The target was the co-chaperone DjlA N-terminal domain-containing protein from Sandaracinus amylolyticus.

Target sequence: MLDDRLTADERRALLFLMTSVALADGKLSDSEVRFVQRLALPVGIEVGELLAMVDEAHEGELCARLARPVAARIAVLELLRLAHVDDVYTHVEEAAIHELATRLGVDLARVEKLESWVRREWQLLSEGRRLVDEG

Starting minibinder sequence: MKITLEELIKELSLIAAKIERFIDYLEEAEENGISLEEVEEKYERFERSINAMISYLLRQIKAN

The predicted pose of the binder on its target:
Amino acid sequence: MLDDRLTADERRALLFLMTSVALADGKLSDSEVRFVQRLALPVGIEVGELLAMVDEAHEGELCARLARPVAARIAVLELLRLAHVDDVYTHVEEAAIHELATRLGVDLARVEKLESWVRREWQLLSEGRRLVDEG
Amino acid sequence: MKITLEELIKELSLIAAKIERFIDYLEEAEENGISLEEVEEKYERFERSINAMISYLLRQIKAN
Repeated sequence: MLDDRLTADERRALLFLMTSVALADGKLSDSEVRFVQRLALPVGIEVGELLAMVDEAHEGELCARLARPVAARIAVLELLRLAHVDDVYTHVEEAAIHELATRLGVDLARVEKLESWVRREWQLLSEGRRLVDEG
Repeated sequence: MKITLEELIKELSLIAAKIERFIDYLEEAEENGISLEEVEEKYERFERSINAMISYLLRQIKAN
């Protein structure tokens, strides 16, 4: 939804940043793969390609491609959503996202508001899944 | 089945190409006297990426 406000180049840069954050703790969960895959499919990028190239990507160049203020805020939002997708938000992931937010020019107060919103979103989605799946 | 033979070949080819690029890096690093600390850092990043690629491939195979 909000990611459709990104250009193709901005979306590609975000996908590499997302992959880098997801690998920060040394593991890529099934939930994280599905999250990245959903965002990558509209632009024809495969998860295998992201994984193959992520260690060669230059973070500063990726952040520069997201310099447009709205794009930077959407990027932080999507990084936070990814970090919460499997209900585990590590200090390593938090540190990586806070560093990226600084490089993207998104102040900490806004990051905290976005993170609060992501937690509420996750709670609502979890409730919806529980209601559909069973009692 | 979730993975085709074509997809399997493609994913294995990506893994092989990445390993080949890393070997090329090591050969250049030896020739140019790159510090052991820098090489170790590069190896750790490579290792995380390659392990993620292998894990991703295995999950696709298991999804059969």

All structures and outcomes described here were predicted by computation, and none was measured.

The first trial changed binder Lys10 to Gln, Leu14 to Ile, Arg48 to Ile and Arg59 to Asp. If tested, this variant would be expected to fall behind its parent, meaning the best design so far. On the binder's second helix, Arg59 had formed a salt bridge with target Asp30 and a hydrogen bond to the backbone of target Leu28. On the first helix, Lys10 had paired with target Glu46. The variant could not be placed reliably on the target, but removing positive charges and bringing an acid toward Asp30 were plausible costs. The starting design was retained.

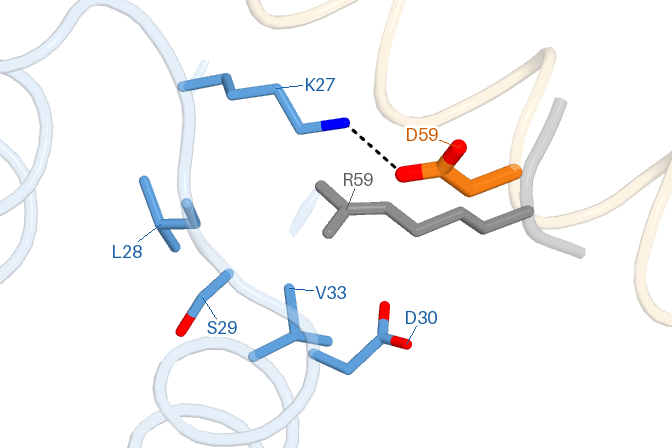
Binder Arg59 to Asp near target Lys27, Leu28 and Asp30, with the old side chain in gray, the new one in orange and target residues in blue. Throughout, dashed lines are the polar contacts of just the one model drawn; the text follows the consensus of the predictions, so the two can differ.

The variant with binder Leu14 to Phe and Ala52 to Val was dropped, as it was predicted to bind worse. Phe14 lay against target Gly48 and Glu49, as leucine had, while Val52 reached beyond target Leu23 to Lys27, Leu28 and Leu51. Despite some further gains nearby, binder Ser49 lost its contacts with target Leu51 and Asp55, and binder Lys18 lost its salt bridge to target Glu56. The added bulk may have shifted the helices at the expense of polar contacts.

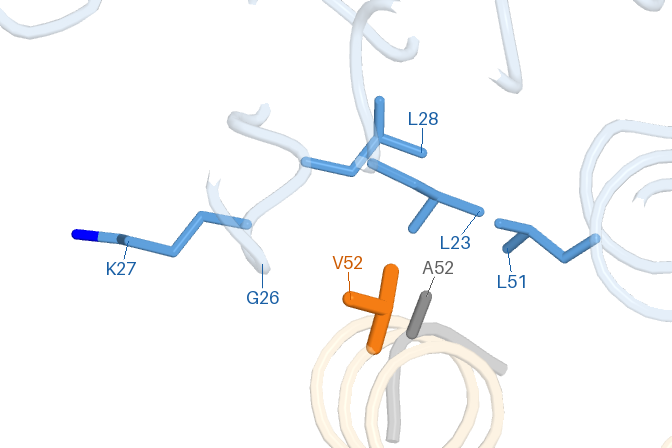
Binder Ala52 to Val beside target Leu23, Lys27, Leu28 and Leu51.

For binder Ala52 to Gly with Tyr56 to Phe, the computed verdict was unfavorable. Ala52 had rested on target Leu23, and Tyr56 had covered target Val33, Val47, Gly48 and Leu51 while hydrogen bonding to Gln37. No dependable model of the new complex emerged. Glycine lacks alanine's methyl group and tends to loosen a helix, and phenylalanine lacks tyrosine's hydroxyl, so either edit could have contributed.

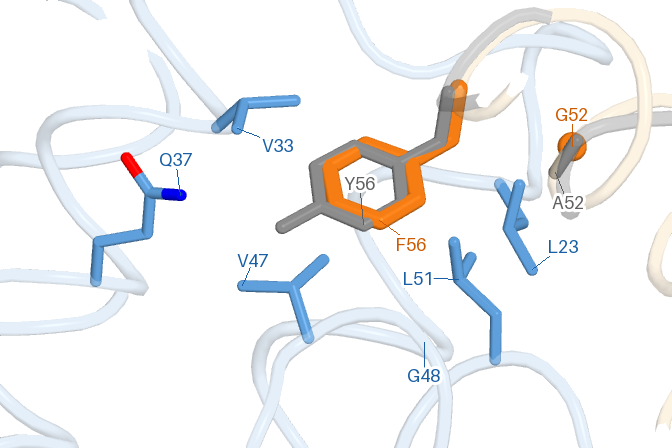
Binder Tyr56 to Phe and Ala52 to Gly, with target Leu23, Val33, Gln37 and Leu51.

Changing binder Leu14 to Glu, Arg21 to Val, Arg48 to Gln and Arg59 to Glu yielded a design predicted to grip the target far less firmly. In the parent, Leu14 lay against target Glu49, while Arg21 and Arg59 paired with target Glu56 and Asp30, respectively. The variant's placement was uncertain, but it had exchanged complementary charges for neutral or acidic groups opposite an acidic surface, which made repulsion a likely explanation.

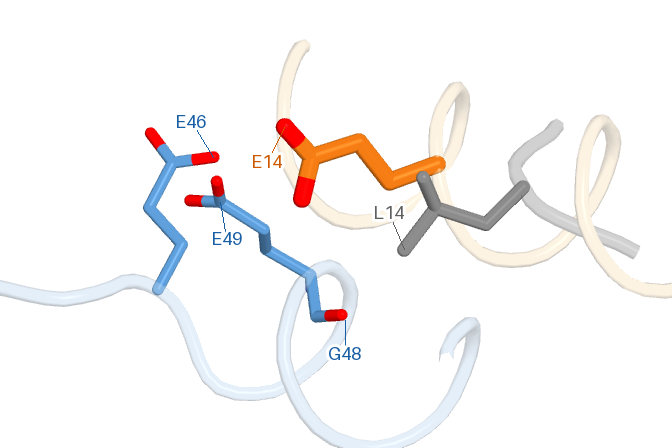
Binder Leu14 to Glu near target Glu46, Gly48 and Glu49.

Binder Lys10 to Leu and Tyr56 to His came next, and the prediction was that a test would put this variant behind the parent. Leucine could not preserve the salt bridge to target Glu46. Histidine, smaller and more polar than tyrosine, was perhaps a poorer match for the nonpolar patch of target Val33, Val47 and Leu51. Its actual contacts could not be modelled with confidence.

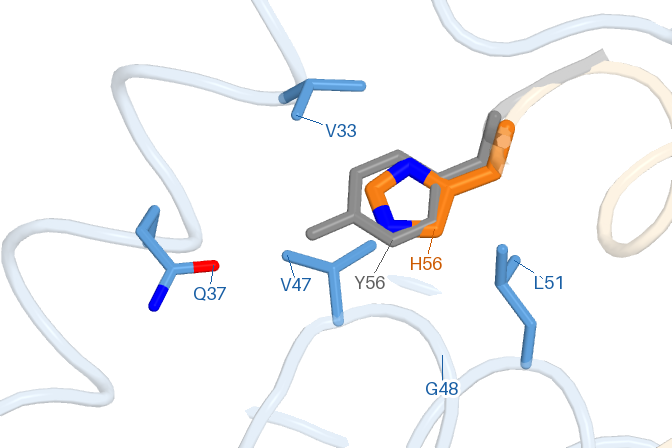
Binder Tyr56 to His among target Val33, Gln37, Val47 and Leu51.

The variant carrying binder Lys18 to Val and Tyr56 to Leu was discarded, with much weaker predicted binding. From the first helix, Lys18 had formed salt bridges with target Asp55 and Glu56 and a hydrogen bond to the backbone of target Ala52. A valine side chain could supply none of these. Leucine kept position 56 hydrophobic, though without a ring or hydroxyl. No reliable bound structure was obtained, and the effects of the edits could not be separated.

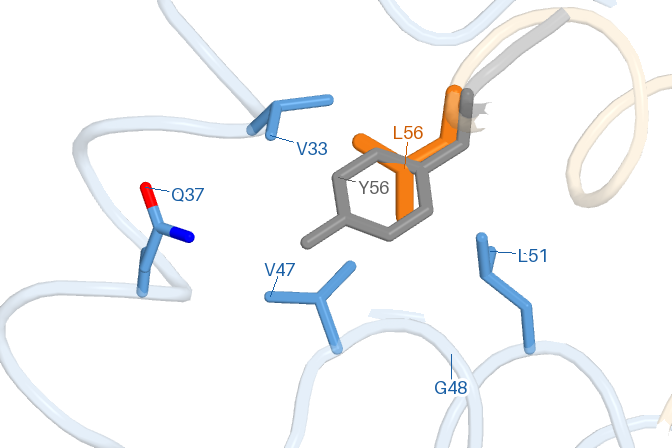
Binder Tyr56 to Leu, overlaid on the parent's pose, near target Val33, Gln37, Val47 and Leu51.

For binder Leu14 to Ser, Ser49 to Asn, Met53 to Val and Arg59 to Val, the predicted effect on binding was strongly unfavorable. Leu14 had covered target Gly48 and Glu49, and Met53 had covered Leu51 and Ala52 on the same target helix, so shortening both probably sacrificed packing. The edits also replaced the serine bonded to the backbone of target Leu51 and the arginine paired with target Asp30. Where the variant would sit remained unclear.

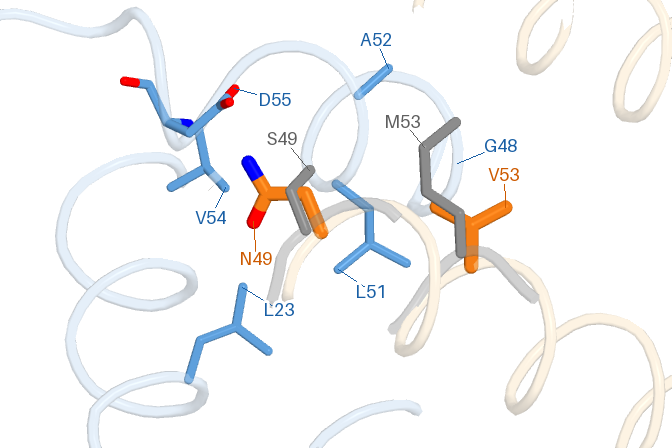
Binder Ser49 to Asn and Met53 to Val, overlaid on the parent's pose, with target Leu51, Ala52 and Asp55.

Binder Lys10 to Tyr, Glu11 to Thr, Lys18 to Glu and Tyr56 to Leu together gave a design expected to hold the target much more loosely. Thr11 removed a negative charge near target Glu46, but Tyr10 gave up the salt bridge to that residue, and Leu56 offered less surface to the target's nonpolar patch. With no trustworthy structure, the main suspect on chemical grounds was the charge reversal at position 18, which had faced target Asp55 and Glu56.

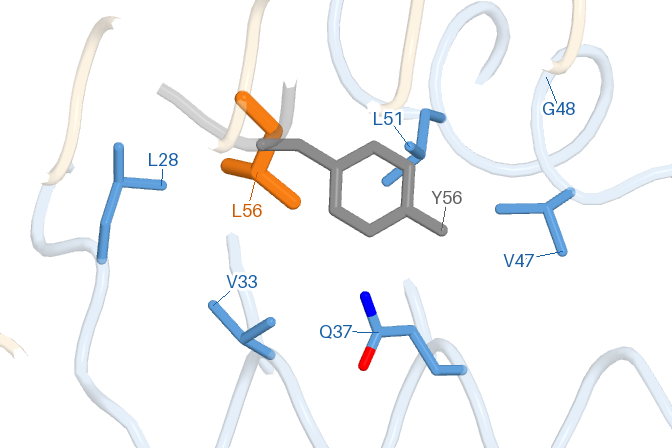
Binder Tyr56 to Leu with target Leu28, Val33, Val47 and Leu51.

If binder Lys42 to Arg and Ser55 to Asp were tested together, the model indicated, they should come out ahead of the parent. Neither of the original second-helix residues had touched the target consistently. Arg42 now formed a salt bridge with target Asp55, perhaps helped by arginine's longer reach, and the binder's new Asp55 lay against target Lys27 and paired with its charge. An acid evidently could suit this largely acidic site where it met a basic partner. Both edits were carried forward, their separate shares unknown.

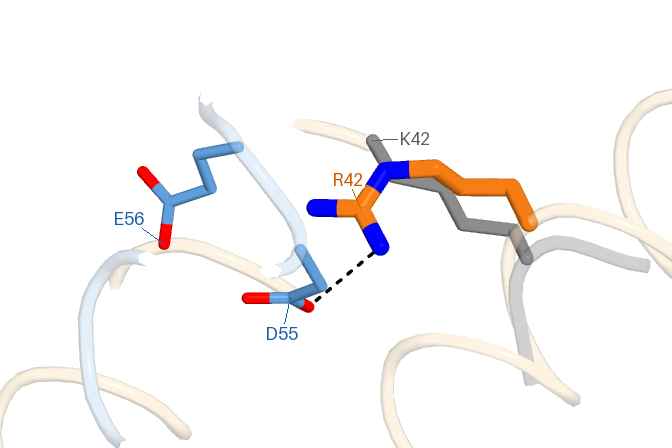
Binder Lys42 to Arg beside target Asp55 and Glu56.

The variant with binder Glu11 to Leu, Arg21 to Ser, Arg48 to Tyr and Ser49 to Thr was set aside, being predicted to bind worse than the new parent. Tyr48 gained hydrogen bonds to the backbone of target Leu23 and Gly26, Thr49 bonded to target Asp55 in place of the Leu51 backbone, and Leu11 only grazed target Gly48. Ser21, however, kept none of arginine's contacts with target Ala52 and Glu56. Binder Arg42 also lost its salt bridge, and binder Ala52 its packing against target Leu23. The new hydrogen bonds apparently did not repay these losses.

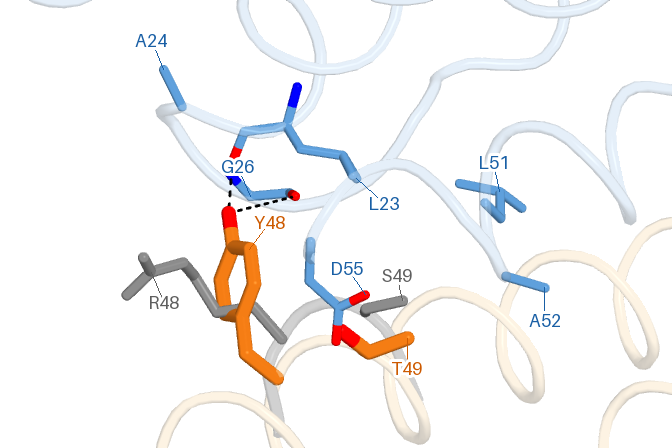
Binder Ser49 to Thr and Arg48 to Tyr near target Leu23, Gly26, Leu51 and Asp55.

On binder Ser49 to Arg with Arg59 to Val, the computed verdict was heavily unfavorable. Ser49 had sat close enough to bond to the backbone of target Leu51, where arginine may have been too large, even with the acidic target Asp55 nearby. Val59 could not maintain the polar links to target Leu28 and Asp30. Both explanations were tentative because the variant found no well-defined position on the target.

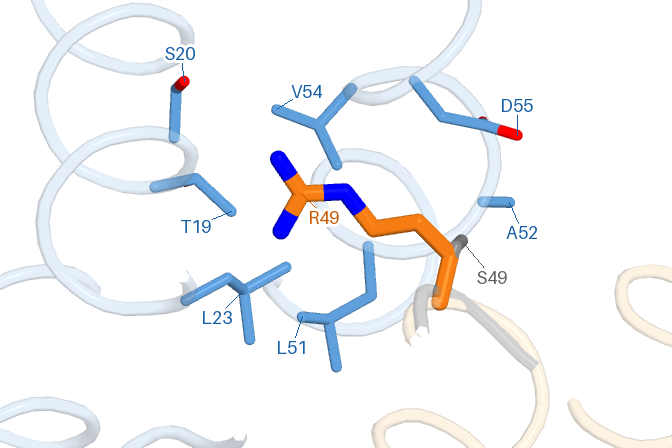
Binder Ser49 to Arg, overlaid on the parent's pose, among target Leu23, Leu51, Val54 and Asp55.

Changing binder Glu11 to Gln, Ala16 to Pro, Ile50 to Leu and Tyr56 to Leu yielded a design predicted to grip more firmly, and it became the parent. Gln11 removed a like charge beside target Glu46, while Leu56 still packed against target Val33 and Val47, though no longer Leu51. Positions 16 and 50 had no lasting target contact, and proline usually strains a helix, so their roles were unexplained. Binder Lys18 and Arg42 gained hydrogen bonds to the backbone of target Leu51 and Asp55, respectively. Against this, the salt bridges from Lys10 to target Glu46 and from Lys18 to target Glu56 lapsed, as did the hydrogen bond from binder Ser49, and binder Glu7 came near Glu46. No single edit could be credited, but the earlier setbacks involving Leu56 now seemed more likely to reflect the accompanying loss of Lys18.

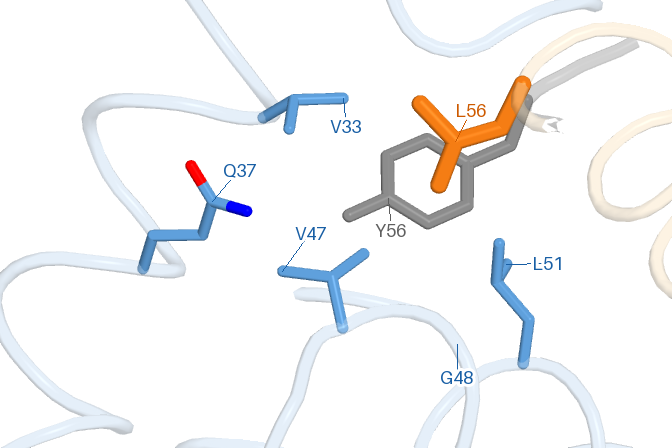
Binder Tyr56 to Leu beside target Val33, Gln37, Val47 and Leu51.

Binder Ala17 to Gly and Glu30 to Lys, if put to a test, would be expected to outperform the parent. Neither first-helix position made steady contact with the target before or after. Elsewhere, binder Met1 settled against target Asp30, binder Lys10 regained its salt bridge to target Glu46, and binder Asp55 packed against target Lys27. A small adjustment of the helix or a more positive overall charge might have been responsible. Both edits passed into the new parent.

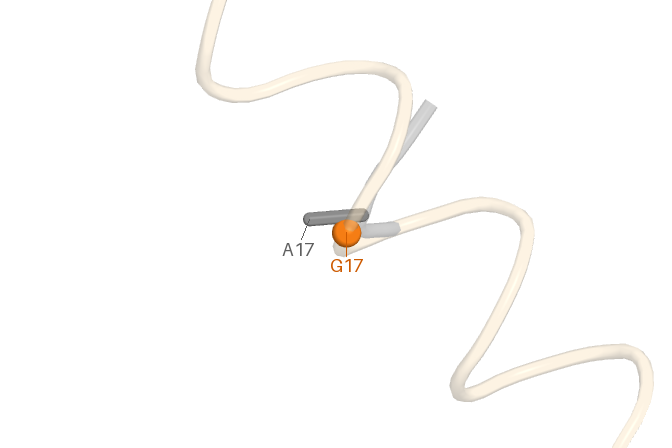
Binder Ala17 to Gly, with no target residue close enough to be drawn.

The variant with binder Asn32 to Lys and Glu38 to Ser brought no clear gain or loss in predicted binding, and the parent stayed. These positions, on the first and second helices respectively, remained out of contact with the target. Making the binder more positive was therefore not sufficient in itself.

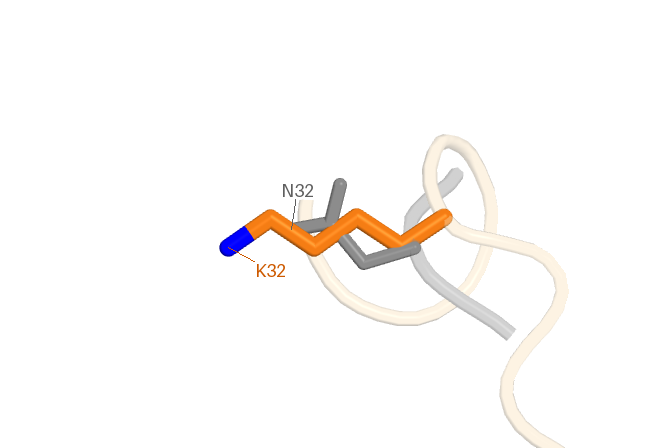
Binder Asn32 to Lys, with no target residue in range.

For binder Glu47 to Ser and Lys62 to Glu, the computed verdict was neutral, and neither edit was kept. Both lay on the second helix without engaging the target. Binder Met1 lost its packing against target Asp30, which suggested that this contact mattered little.

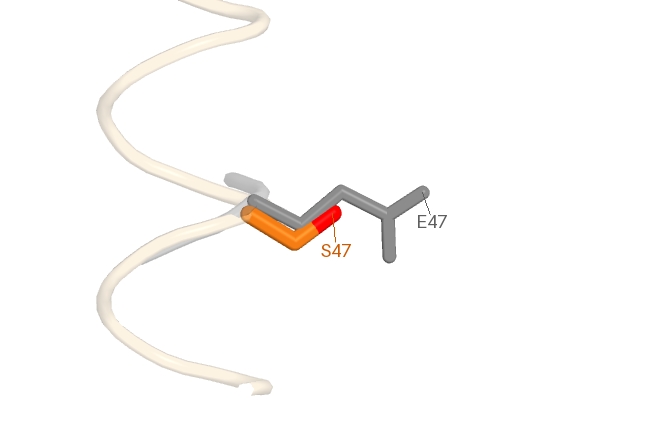
Binder Glu47 to Ser, with no target residue nearby to show.

Binder Glu7 to Asp, Arg21 to Asn, Met53 to Asp and Leu56 to Arg produced a design with a far weaker predicted grip. Asp7 kept the negative charge that had been near target Glu46, and Asn21 could not replace the salt bridge to target Glu56. The other edits put charges where Met53 had packed against target Leu51 and Ala52, and Leu56 against target Val33. Stripping water from charged groups to bury them on a nonpolar surface is costly, which may explain why no convincing complex was found.

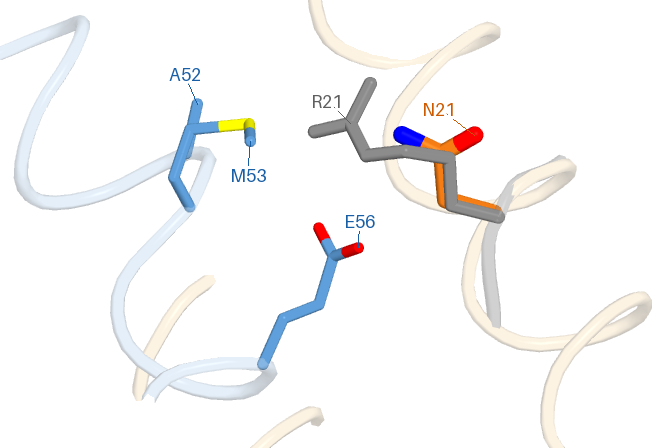
Binder Arg21 to Asn, overlaid on the parent's pose, near target Ala52, Met53 and Glu56.

If tested, binder Glu7 to Lys with Glu44 to Lys would be expected to finish about level with the parent. Lys7 removed the like charge near target Glu46 but only brushed that residue, and position 44 stayed clear of the target. Binder Leu56 gained packing against target Val47, whereas Lys10 lost its salt bridge, and Met1 and Leu14 lost contact with target Asp30 and Gly48, respectively. Gains and losses seemed to cancel, and the parent was retained.

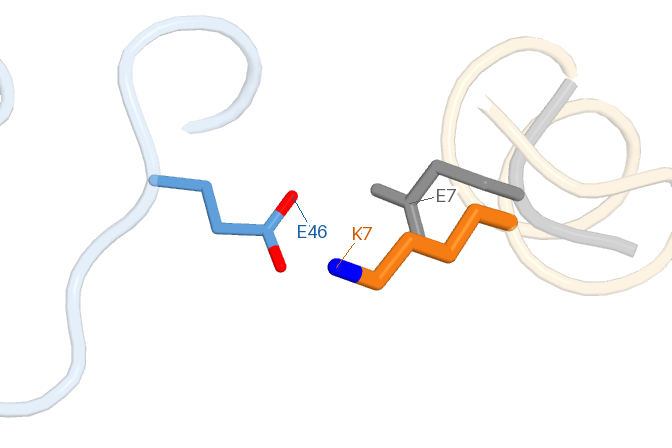
Binder Glu7 to Lys beside target Glu46.

The variant with binder Phe46 to Val and Ser49 to Pro was rejected, as it was predicted to bind far worse. Val46 still touched target Asp55, and Pro49 packed against target Leu23, Leu51 and Val54, which the parent's serine had only skimmed. However, binder Asp55 lost both its packing and its salt bridge with target Lys27, and binder Arg42 no longer lay against target Glu56. Proline cannot donate a backbone hydrogen bond, and here it may have distorted the helix that carried these residues.

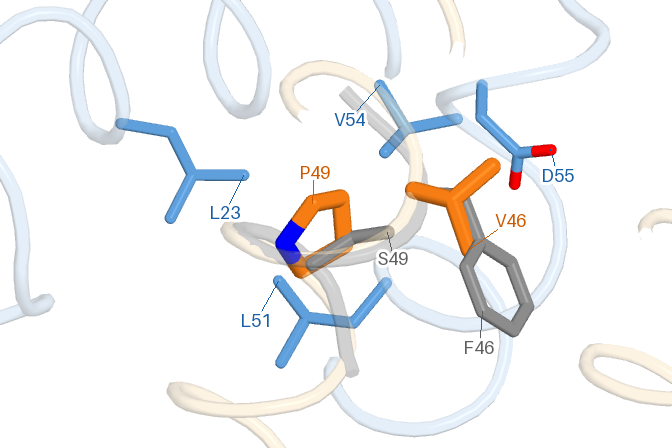
Binder Ser49 to Pro and Phe46 to Val with target Leu23, Leu51, Val54 and Asp55.

For binder Lys18 to Gln and Leu56 to Phe, the predicted result was strongly unfavorable. Gln18 still rested on target Ala52 but lost the salt bridge to target Asp55 and the hydrogen bonds to the backbone of target Leu51 and Ala52. Binder Arg42 also lost its backbone hydrogen bond to the target. Phe56 extended its packing from target Val33 to Val47 and Leu51, yet the broader nonpolar contact apparently could not make up for the weakened polar network.

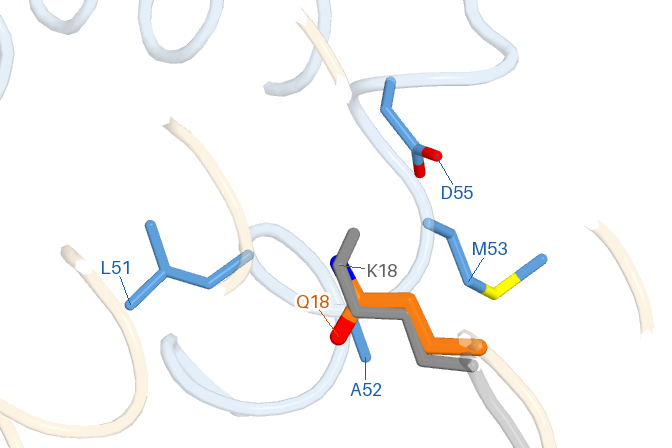
Binder Lys18 to Gln near target Leu51, Ala52 and Asp55.

The best design overall carried Glu11 to Gln, Ala16 to Pro, Ala17 to Gly, Glu30 to Lys, Lys42 to Arg, Ile50 to Leu, Ser55 to Asp and Tyr56 to Leu. It was predicted to bind far better than the starting design, and its interface was modelled with confidence.

Final sequence: MKITLEELIKQLSLIPGKIERFIDYLEEAKENGISLEEVEERYERFERSLNAMIDLLLRQIKAN

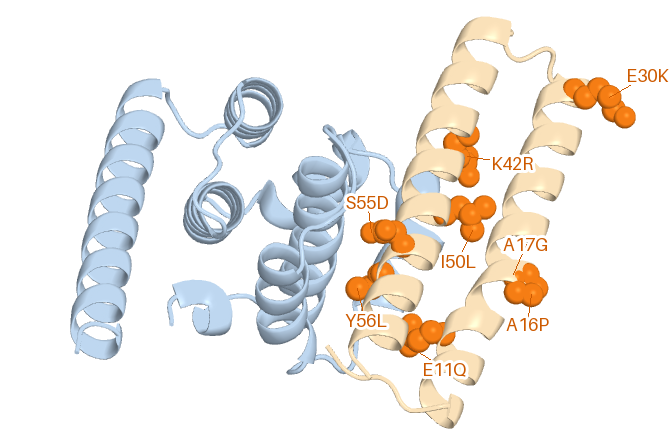
The whole final complex, with the target in pale blue, the binder in pale orange and side chains that differ from the start as orange spheres.

The predictions favored a binder that met the target's acids with long, basic side chains: Lys18 and Arg42 at target Asp55, Arg21 at target Glu56, and Arg59 at target Asp30. Each also hydrogen bonded to the target backbone, as did binder Arg45. Every variant that replaced Lys18, Arg21 or Arg59 fell behind, although always in company with other edits. Local pairing appeared to matter more than net charge, with binder Asp55 meeting target Lys27, and binder Lys10 and the neutral Gln11 meeting target Glu46.

Among these polar contacts, the predictions favored nonpolar binder residues: Leu14 over target Gly48 and Glu49, Met53 over target Leu51 and Ala52, and Leu56 at target Val33, where an aromatic ring was not required. They also favored keeping the small Ser49 and Ala52 on the binder's second helix. The changes to avoid, on this evidence, were acids facing the target's acids, charges on its nonpolar patch, bulk or proline at binder position 49, and extra packing gained at the expense of salt bridges and backbone hydrogen bonds.